A helical minibinder against a DUF393 domain-containing protein

The target is a DUF393 domain-containing protein from a Pseudobdellovibrionaceae bacterium, and the chain used here may be one domain of it.

Target sequence: MSQLTVYYDELCVLCSAEIHHYQKQKGSDQIKFIDITSDAFDAAKEGIDPYQAHKIMHAKNNEGHILTKIDSFIAIWSVLPKYHWLYNLSQIRFIRFLMDIFYVIFAAARPYFPRKNKVTCQDSPFCEIQTPRKK

Starting sequence of the 76-residue minibinder: DEELRMLKEIKIILKKFFNTAIEMLKDIIEDIENEGDPDYEELIEALKEALEYTKIAKKITISIVKKLIKIAEKNN

Backbone model:
Amino acid sequence: MSQLTVYYDELCVLCSAEIHHYQKQKGSDQIKFIDITSDAFDAAKEGIDPYQAHKIMHAKNNEGHILTKIDSFIAIWSVLPKYHWLYNLSQIRFIRFLMDIFYVIFAAARPYFPRKNKVTCQDSPFCEIQTPRKK
Amino acid sequence: DEELRMLKEIKIILKKFFNTAIEMLKDIIEDIENEGDPDYEELIEALKEALEYTKIAKKITISIVKKLIKIAEKNN
Repeated sequence: MSQLTVYYDELCVLCSAEIHHYQKQKGSDQIKFIDITSDAFDAAKEGIDPYQAHKIMHAKNNEGHILTKIDSFIAIWSVLPKYHWLYNLSQIRFIRFLMDIFYVIFAAARPYFPRKNKVTCQDSPFCEIQTPRKK
Repeated sequence: DEELRMLKEIKIILKKFFNTAIEMLKDIIEDIENEGDPDYEELIEALKEALEYTKIAKKITISIVKKLIKIAEKNN
């Protein structure tokens, strides 16, 4: 039973690598990870503004509240025992202020991160080539 | 002394912060390297530089806190 839903961008090489790190952590089975670049993703159905879904980090807590930006990361840390001390620190106003600055820097750098090629049938035994017909 | 105790706790927290950041960077670098795509080589090198800068920042930061602790111990 998930305590948190996290929305992430699998095509962002650096962003997805960070999420894969969290997926390896003890307690990650309590987090539902949803790839926003999936054809099945429906931002409106998840309660997220479709425009904002690709611009800022989102999470949804077990009460259905949408968390954004640094609050999304703080929620991840609250669920993962290894990172819970960061959640505790975020409750201090000065530390929270520093974390907000960190997110702004990260968000400003994010457009310059390389992106993965979209996964195609060439990389999967189960589907057809996604790219324009070619030949 | 309350001040000395706080400084020692800050040192522990900073060490944990830097060690966690270093572990995360190493894991991210490994994840991207495992994809084996040469298009990511520049990103991988940048991340390796960031890892080295983080290690240096850890050394500098902990050295400063150690000096502050020594000053606080002398004032007792």

The site on the target is largely helical. One stretch runs from Val13 to Lys24, a second patch includes Lys82, Tyr83 and Trp85, and loops supply Glu10, Gln25, Pro114, Arg115 and Lys116. The binder meets this surface with two helices.

Each round makes one or two swaps in the incumbent, the best design so far, and they carry forward only if the variant displaces it. All structures and outcomes are computed, and none has been tested by experiment.

Round 1. The binder's first helix takes leucine in place of Thr20 and methionine in place of Ile28. The threonine lies against the target's Tyr83 and Trp85, the isoleucine against its Ala17 and Glu18. Given both swaps, predicted binding rises, and the variant becomes the incumbent. Each position keeps its partners, while Leu20 adds the target's Lys82 and Met28 its Leu14; binder Asp31 leaves target Ala17. Broader nonpolar contact is a likely reason, though neither swap can be credited alone.

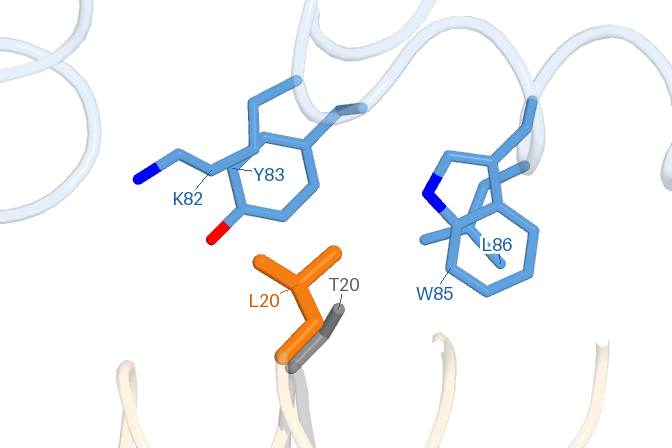
Leucine (orange) in place of binder Thr20 (gray), with the target's Lys82, Tyr83, Trp85 and Leu86 in blue. Dashes in these pictures mark polar contacts in a single prediction; the description keeps to bonds found in a majority of the models.

Round 2. Aspartate goes in place of Leu43, a residue of the binder's second helix that rests on the target's Val13 and Pro114. In terms of predicted binding, this is a long step backward from the incumbent. The variant cannot be placed on the target with confidence, so its contacts are unknown. A carboxylate is costly to remove from water, and these nonpolar partners probably offer it nothing in return.

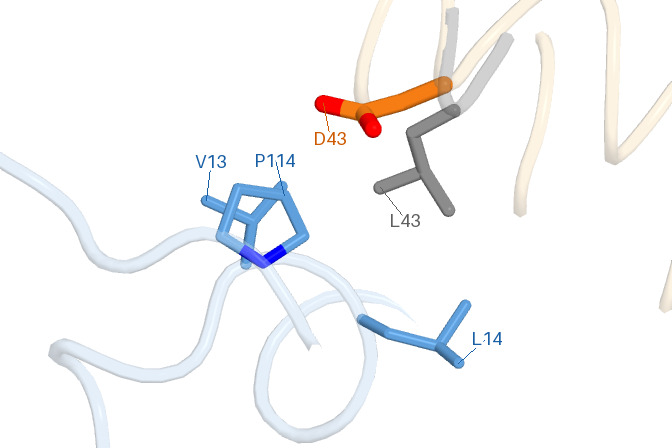
Aspartate in place of binder Leu43, with the variant laid onto the earlier design's pose beside target Val13, Leu14 and Pro114.

Round 3. The binder receives arginine in place of Met28, which touches the target's Leu14, Ala17 and Glu18. Swapped into the incumbent, arginine is predicted to impair binding severely. No reliable bound arrangement emerges. Although Glu18 might seem a natural partner for a positive charge, the position appears to need a side chain suited to nonpolar packing.

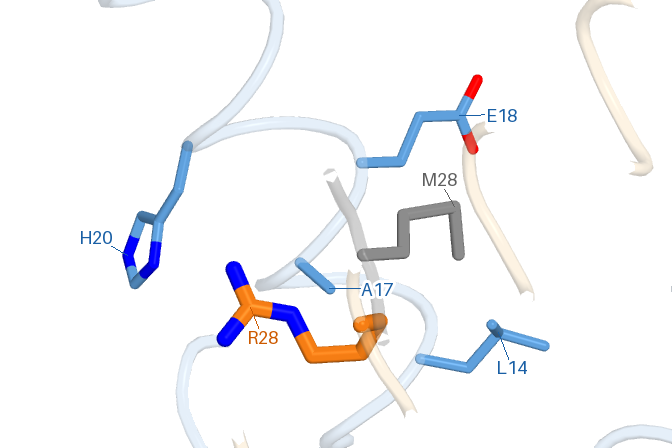
Arginine in place of binder Met28, with target Leu14, Ala17, Glu18 and His20.

Round 4. The binder takes phenylalanine in place of Leu20 and arginine in place of Glu23. The leucine covers the target's Lys82, Tyr83 and Trp85, and the glutamate forms a salt bridge with that lysine. With this pair, modelled binding drops steeply. Phe20 trades Lys82 for the target's Leu86, and Arg23 only grazes its His21 and Lys82. Binder Ile13 and Asp31 gain contacts, while binder Met24 loses target Tyr83. Turning a salt bridge into a meeting of like charges is a plausible cause, but the bulkier ring may share the blame.

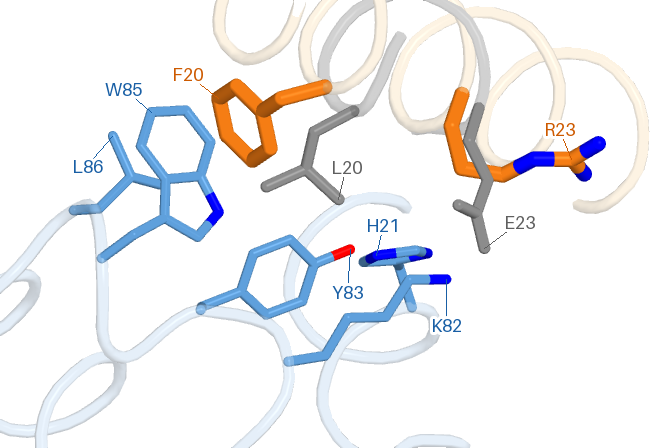
Phenylalanine in place of binder Leu20 and arginine in place of Glu23, with target His21, Lys82, Tyr83, Trp85 and Leu86.

Round 5. Glutamine stands in place of the binder's Met28, the neighbor of target Leu14, Ala17 and Glu18. For computed binding, the swap is a major setback, and the model settles on no trustworthy complex. Glutamine is close to methionine in size, which suggests that its polar amide is the difficulty.

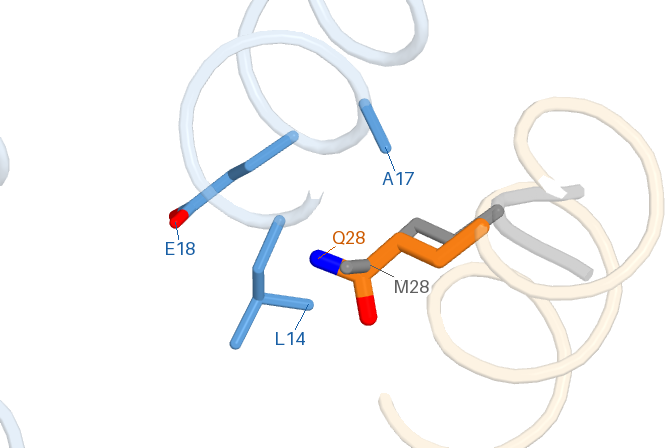
Glutamine in place of binder Met28, with target Leu14, Ala17 and Glu18.

Round 6. The binder carries arginine in place of Lys16, which lies on target Trp85, and aspartate in place of Glu23, which pairs with target Lys82. Introduced into the incumbent, these swaps do not appreciably alter predicted binding, and neither is kept. Arg16 still meets the tryptophan and Asp23 still makes the salt bridge. Preserving the charges and their partners seems sufficient here.

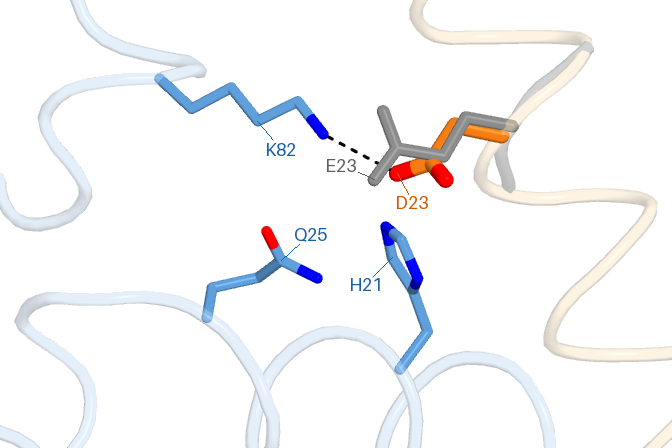
Aspartate in place of binder Glu23, with target His21, Gln25 and Lys82.

Round 7. The binder's second helix takes phenylalanine in place of Tyr40, whose partner on the target is Val13. Predicted binding rises, and Phe40 joins the incumbent. The ring keeps Val13 and now also lies along the target's Pro114, Arg115 and Lys116. Binder Glu35 settles against Lys116 and binder Asp31 regains target Ala17, although binder Leu43 gives up Val13. Without a hydroxyl to keep solvated, the ring can probably sit more closely against the loop.

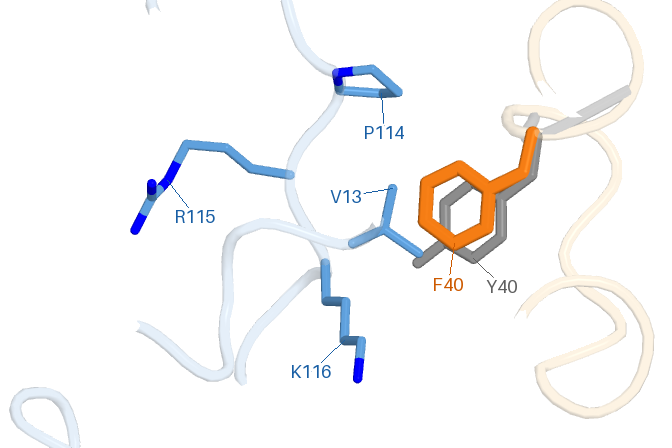
Phenylalanine in place of binder Tyr40, with target Val13, Pro114, Arg115 and Lys116.

Round 8. The binder receives glutamate in place of Phe17, which leans on target Trp85, and lysine in place of Asp37, a loop residue with no lasting target contact. In terms of modelled binding, the pair falls far behind the incumbent. Glu17 still touches Trp85, and Lys37 hydrogen-bonds to the backbone of target Lys116. However, binder Lys16 and Leu20 both lose the tryptophan, and binder Met24 loses target Tyr22. Disrupted packing around Trp85 may outweigh the new bond, though the swaps are not tested separately.

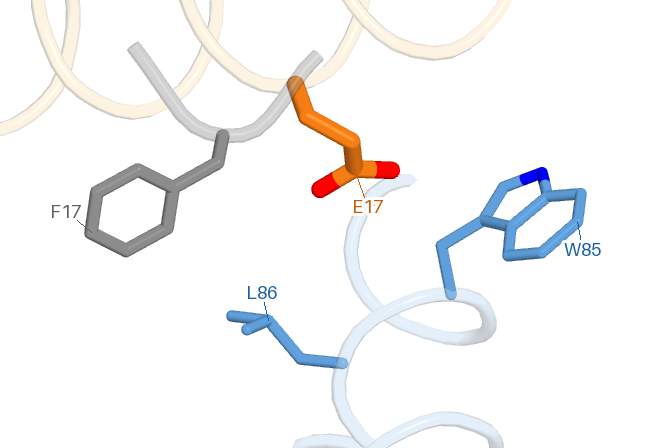
Glutamate in place of binder Phe17, with target Trp85 and Leu86.

Round 9. The swaps are glutamate in place of binder Asp37, which has no regular target partner, and proline in place of binder Leu43, now resting on target Leu14 and Pro114. Together they are expected to weaken binding greatly. Glu37 remains unengaged, while Pro43 meets the target's Val13 and Pro114. Binder Phe40 loses Pro114, and binder Asp31 and Glu35 also shed contacts. Proline lacks a backbone hydrogen-bond donor and may distort the second helix, which could explain these scattered losses.

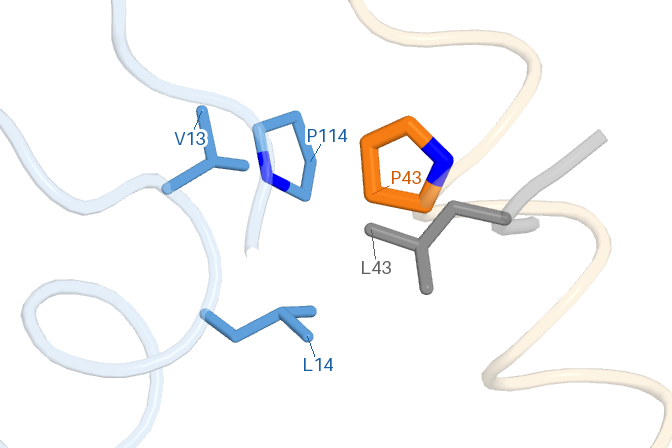
Proline in place of binder Leu43, with target Val13, Leu14 and Pro114.

Round 10. The binder takes methionine in place of Leu20, on target Lys82, Tyr83 and Trp85, and leucine in place of Met28, on target Leu14, Ala17 and Glu18. Given this exchange, computed binding drops sharply. Met20 keeps the same partners, but Leu28 misses Leu14, which binder Ile32 picks up, and binder Met24 loses Tyr83. These modest shifts do not readily explain so large a loss. Shape, as well as nonpolar character, presumably matters at one or both positions.

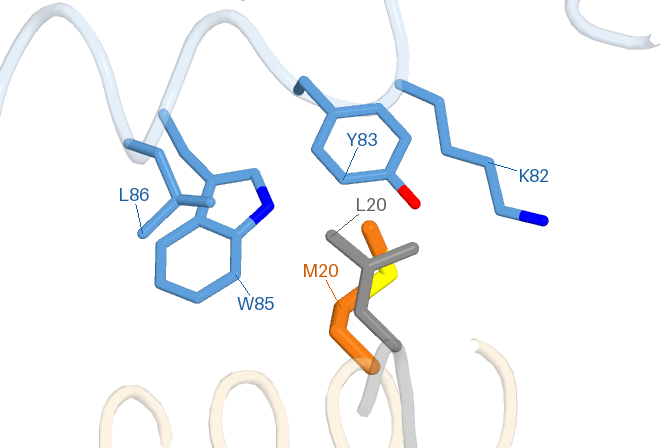
Methionine in place of binder Leu20, with target Lys82, Tyr83, Trp85 and Leu86.

Round 11. Arginine in place of binder Lys16, beside target Trp85, accompanies glutamate in place of binder Asp31, which touches target Ala17 and hydrogen-bonds to target His20. For predicted binding, this is a large step backward. Both new residues keep the old contacts, which therefore offer no explanation. The tolerance of Arg16 in round 6 casts suspicion on the longer Glu31, without isolating it.

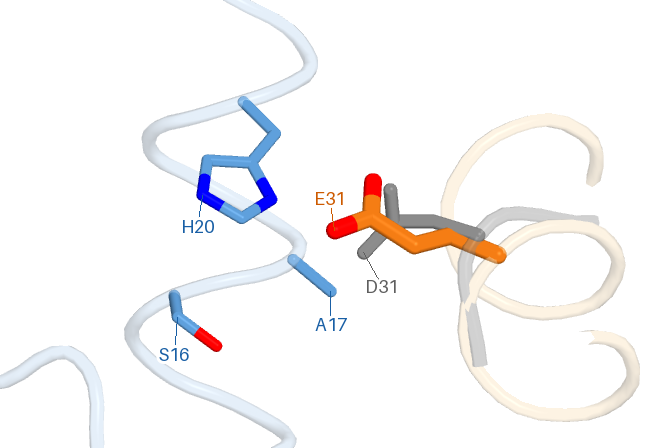
Glutamate in place of binder Asp31, with target Ser16, Ala17 and His20.

Round 12. The binder's second helix receives arginine in place of Ala46, which makes no consistent contact with the target. Swapped into the incumbent, it leaves modelled binding essentially unchanged and is not retained. The arginine finds no partner either, so its added length and charge probably remain in solvent.

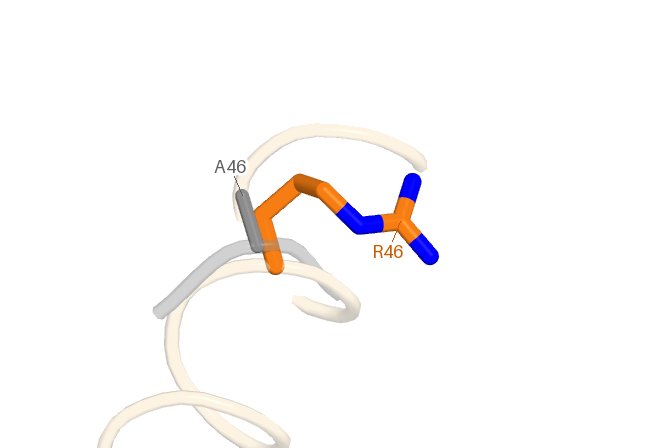
Arginine in place of binder Ala46, with no target residue near enough to be drawn.

Round 13. Lysine goes in place of the binder's Leu20, which sits against the target's Lys82, Tyr83 and Trp85. Predicted binding falls steeply, and the binder's position on the target becomes uncertain. A charged amine is probably a poor substitute for leucine against these aromatic rings, especially with the target's own lysine close by.

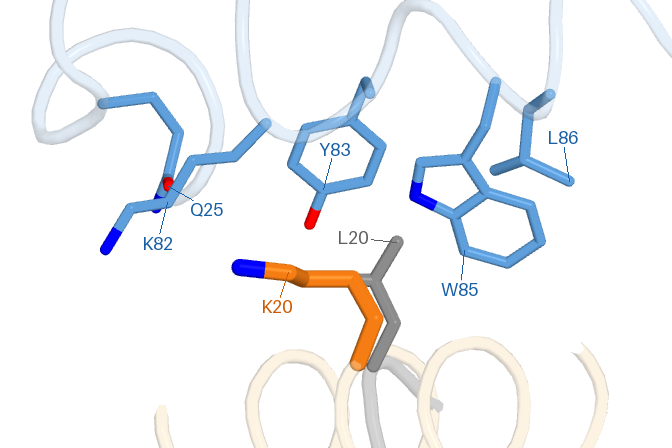
Lysine in place of binder Leu20, with target Gln25, Lys82, Tyr83, Trp85 and Leu86.

Round 14. The binder takes phenylalanine in place of Ile13, which in the incumbent touches target Trp85, and tryptophan in place of Pro38, which has no stable target contact. In terms of computed binding, the pair is a step backward. Trp38 reaches the target's Lys116, Asn117 and Lys134, but Phe13 comes away from Trp85 and binder Phe40 loses target Arg115. The added contacts apparently fail to repay the disturbance of existing ones, and either swap could be responsible.

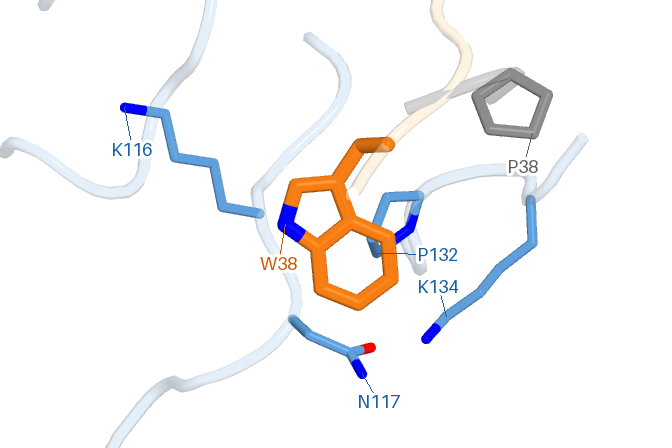
Tryptophan in place of binder Pro38, with the old binder laid onto the new pose beside target Lys116, Asn117, Pro132 and Lys134.

Round 15. Aspartate in place of binder Leu43 is tried with Phe40 present and the leucine lying on target Leu14 and Pro114. In this incumbent, the swap is predicted to impair binding heavily. Asp43 keeps Pro114 but loses Leu14, consistent with a side chain too short and too polar for the patch.

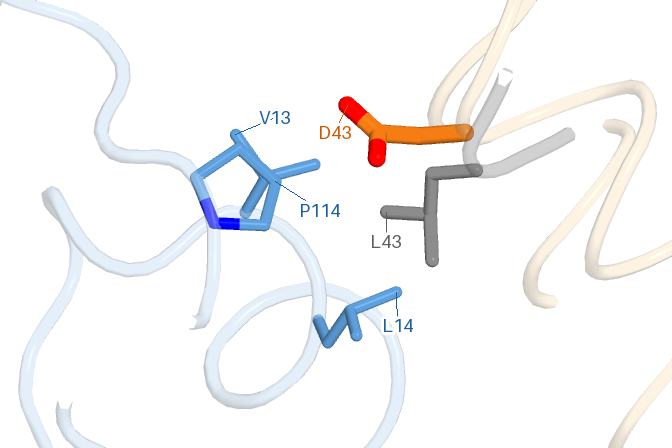
Aspartate in place of binder Leu43, with target Val13, Leu14 and Pro114.

Round 16. The binder receives methionine in place of Glu2, which has no persistent target partner, and tyrosine in place of Asp31, which meets target Ala17 and hydrogen-bonds to target His20. Given these swaps, modelled binding rises, and both enter the incumbent. Tyr31 gives up the His20 hydrogen bond but forms others with the target's Glu10, Ser16 and Lys116, while lying against its Ser16, Ala17, His20 and Lys116. Binder Asp27 also gains a salt bridge with target Lys24. Met2 finds no partner, so the tyrosine's reach from helix to loop is the likelier explanation, although it is not tested alone.

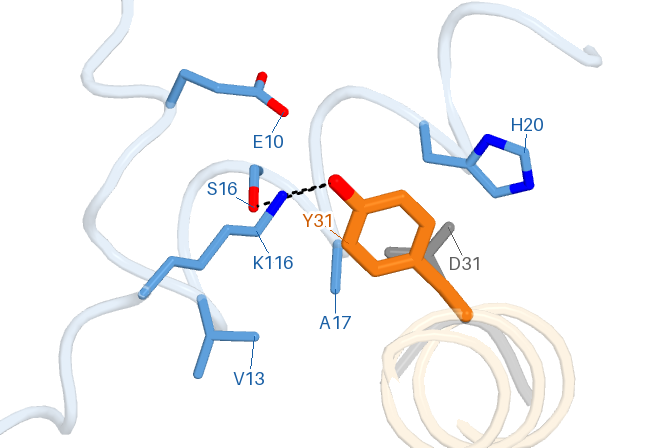
Tyrosine in place of binder Asp31, with target Glu10, Val13, Ser16, Ala17, His20 and Lys116.

Round 17. The binder, now bearing Tyr31, takes aspartate in place of Leu43, which still contacts target Leu14 and Pro114. In predicted binding, the variant is far inferior to the incumbent. Asp43 holds only Pro114, and binder Tyr31 and Glu35 no longer nestle against target Lys116. The leucine may thus help to seat neighboring parts of the interface.

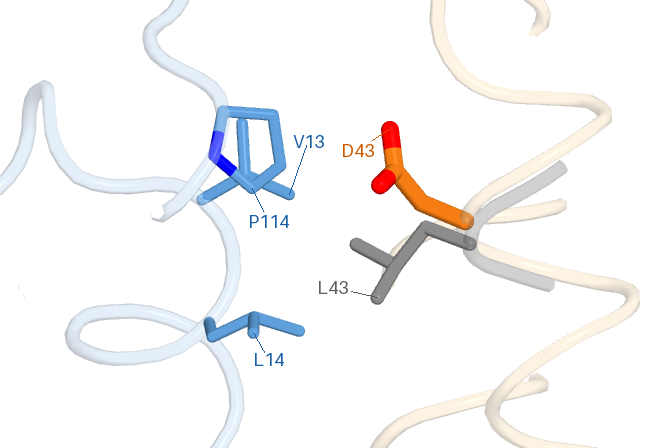
Aspartate in place of binder Leu43, beside the target's Val13, Leu14 and Pro114.

Round 18. Glutamate in place of binder Asp39, which lacks a regular target contact, is combined with aspartate in place of binder Leu43, the partner of target Leu14 and Pro114. Swapped into the incumbent, the pair greatly weakens computed binding. Glu39 merely brushes target Asn117, while Leu14 and the packing at target Lys116 are lost as in round 17. That round suggests Asp43 is enough to account for the result.

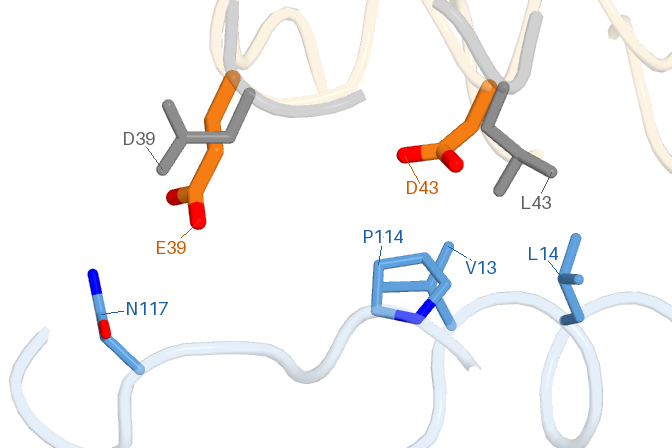
Aspartate in place of binder Leu43 and glutamate in place of Asp39, with target Val13, Leu14, Pro114 and Asn117.

Round 19. The binder takes methionine in place of Ile22 and glutamate in place of Asp39, positions with no sustained target contact. Predicted binding stays about level, and the incumbent stands. Neither new side chain engages the target, and each preserves the general chemistry of the old one, which probably explains the tolerance.

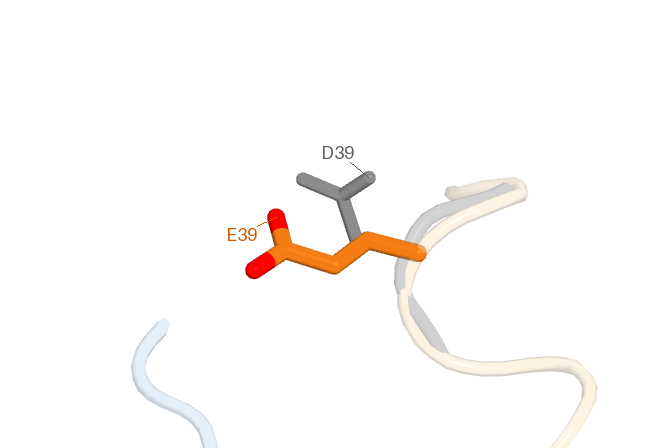
Glutamate in place of binder Asp39, with no target residue near enough to be drawn.

The best design overall is the incumbent from round 16, which differs from the start by Met2, Leu20, Met28, Tyr31 and Phe40. Its interface is modelled with confidence, and its predicted binding is far better than that of the starting design.

Final sequence: DMELRMLKEIKIILKKFFNLAIEMLKDMIEYIENEGDPDFEELIEALKEALEYTKIAKKITISIVKKLIKIAEKNN

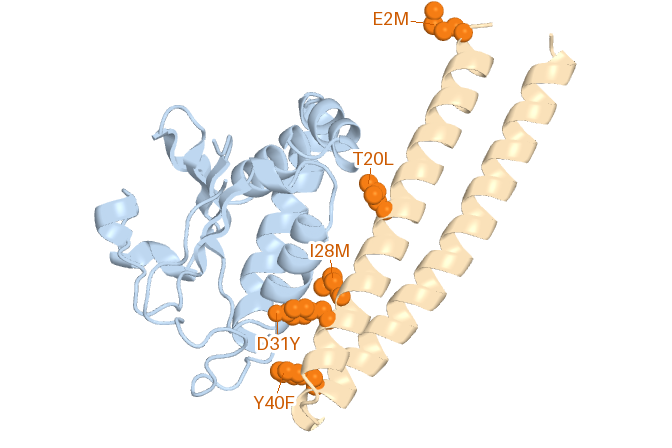
The whole final complex, with the target pale blue, the binder pale orange and the side chains that differ from the start as orange spheres.

The predictions favor nonpolar cover over two regions of this target. At one end, the binder's Ile13, Lys16, Phe17 and Leu20 gather around target Trp85. At the other, binder Ile32, Phe40, Leu43 and Leu47 cover target Val13, Leu14 and Pro114, with phenylalanine preferred to tyrosine at position 40. Between them, binder Met24 and Met28 lie along the target helix from Ala17 to Tyr22.

The favored polar groups have specific partners: binder Glu23, Asp27 and Glu35 pair with target Lys82, Lys24 and Lys116, respectively. At binder position 31, the best design has a tyrosine that combines packing with hydrogen bonds to target Glu10, Ser16 and Lys116.

The predictions most clearly disfavor lysine at binder position 20, arginine or glutamine at 28, and aspartate at 43. Paired swaps also warn, less conclusively, against glutamate at 17 or 31, arginine at 23, proline at 43, bulky rings at 13, 20 or 38, and interchanging Leu20 and Met28. Swaps tried away from the interface, at 22, 39 and 46, bring no predicted gain. The favored binder fits its nonpolar side chains closely to the target's nonpolar patches and places its interface acids where a target lysine can meet them.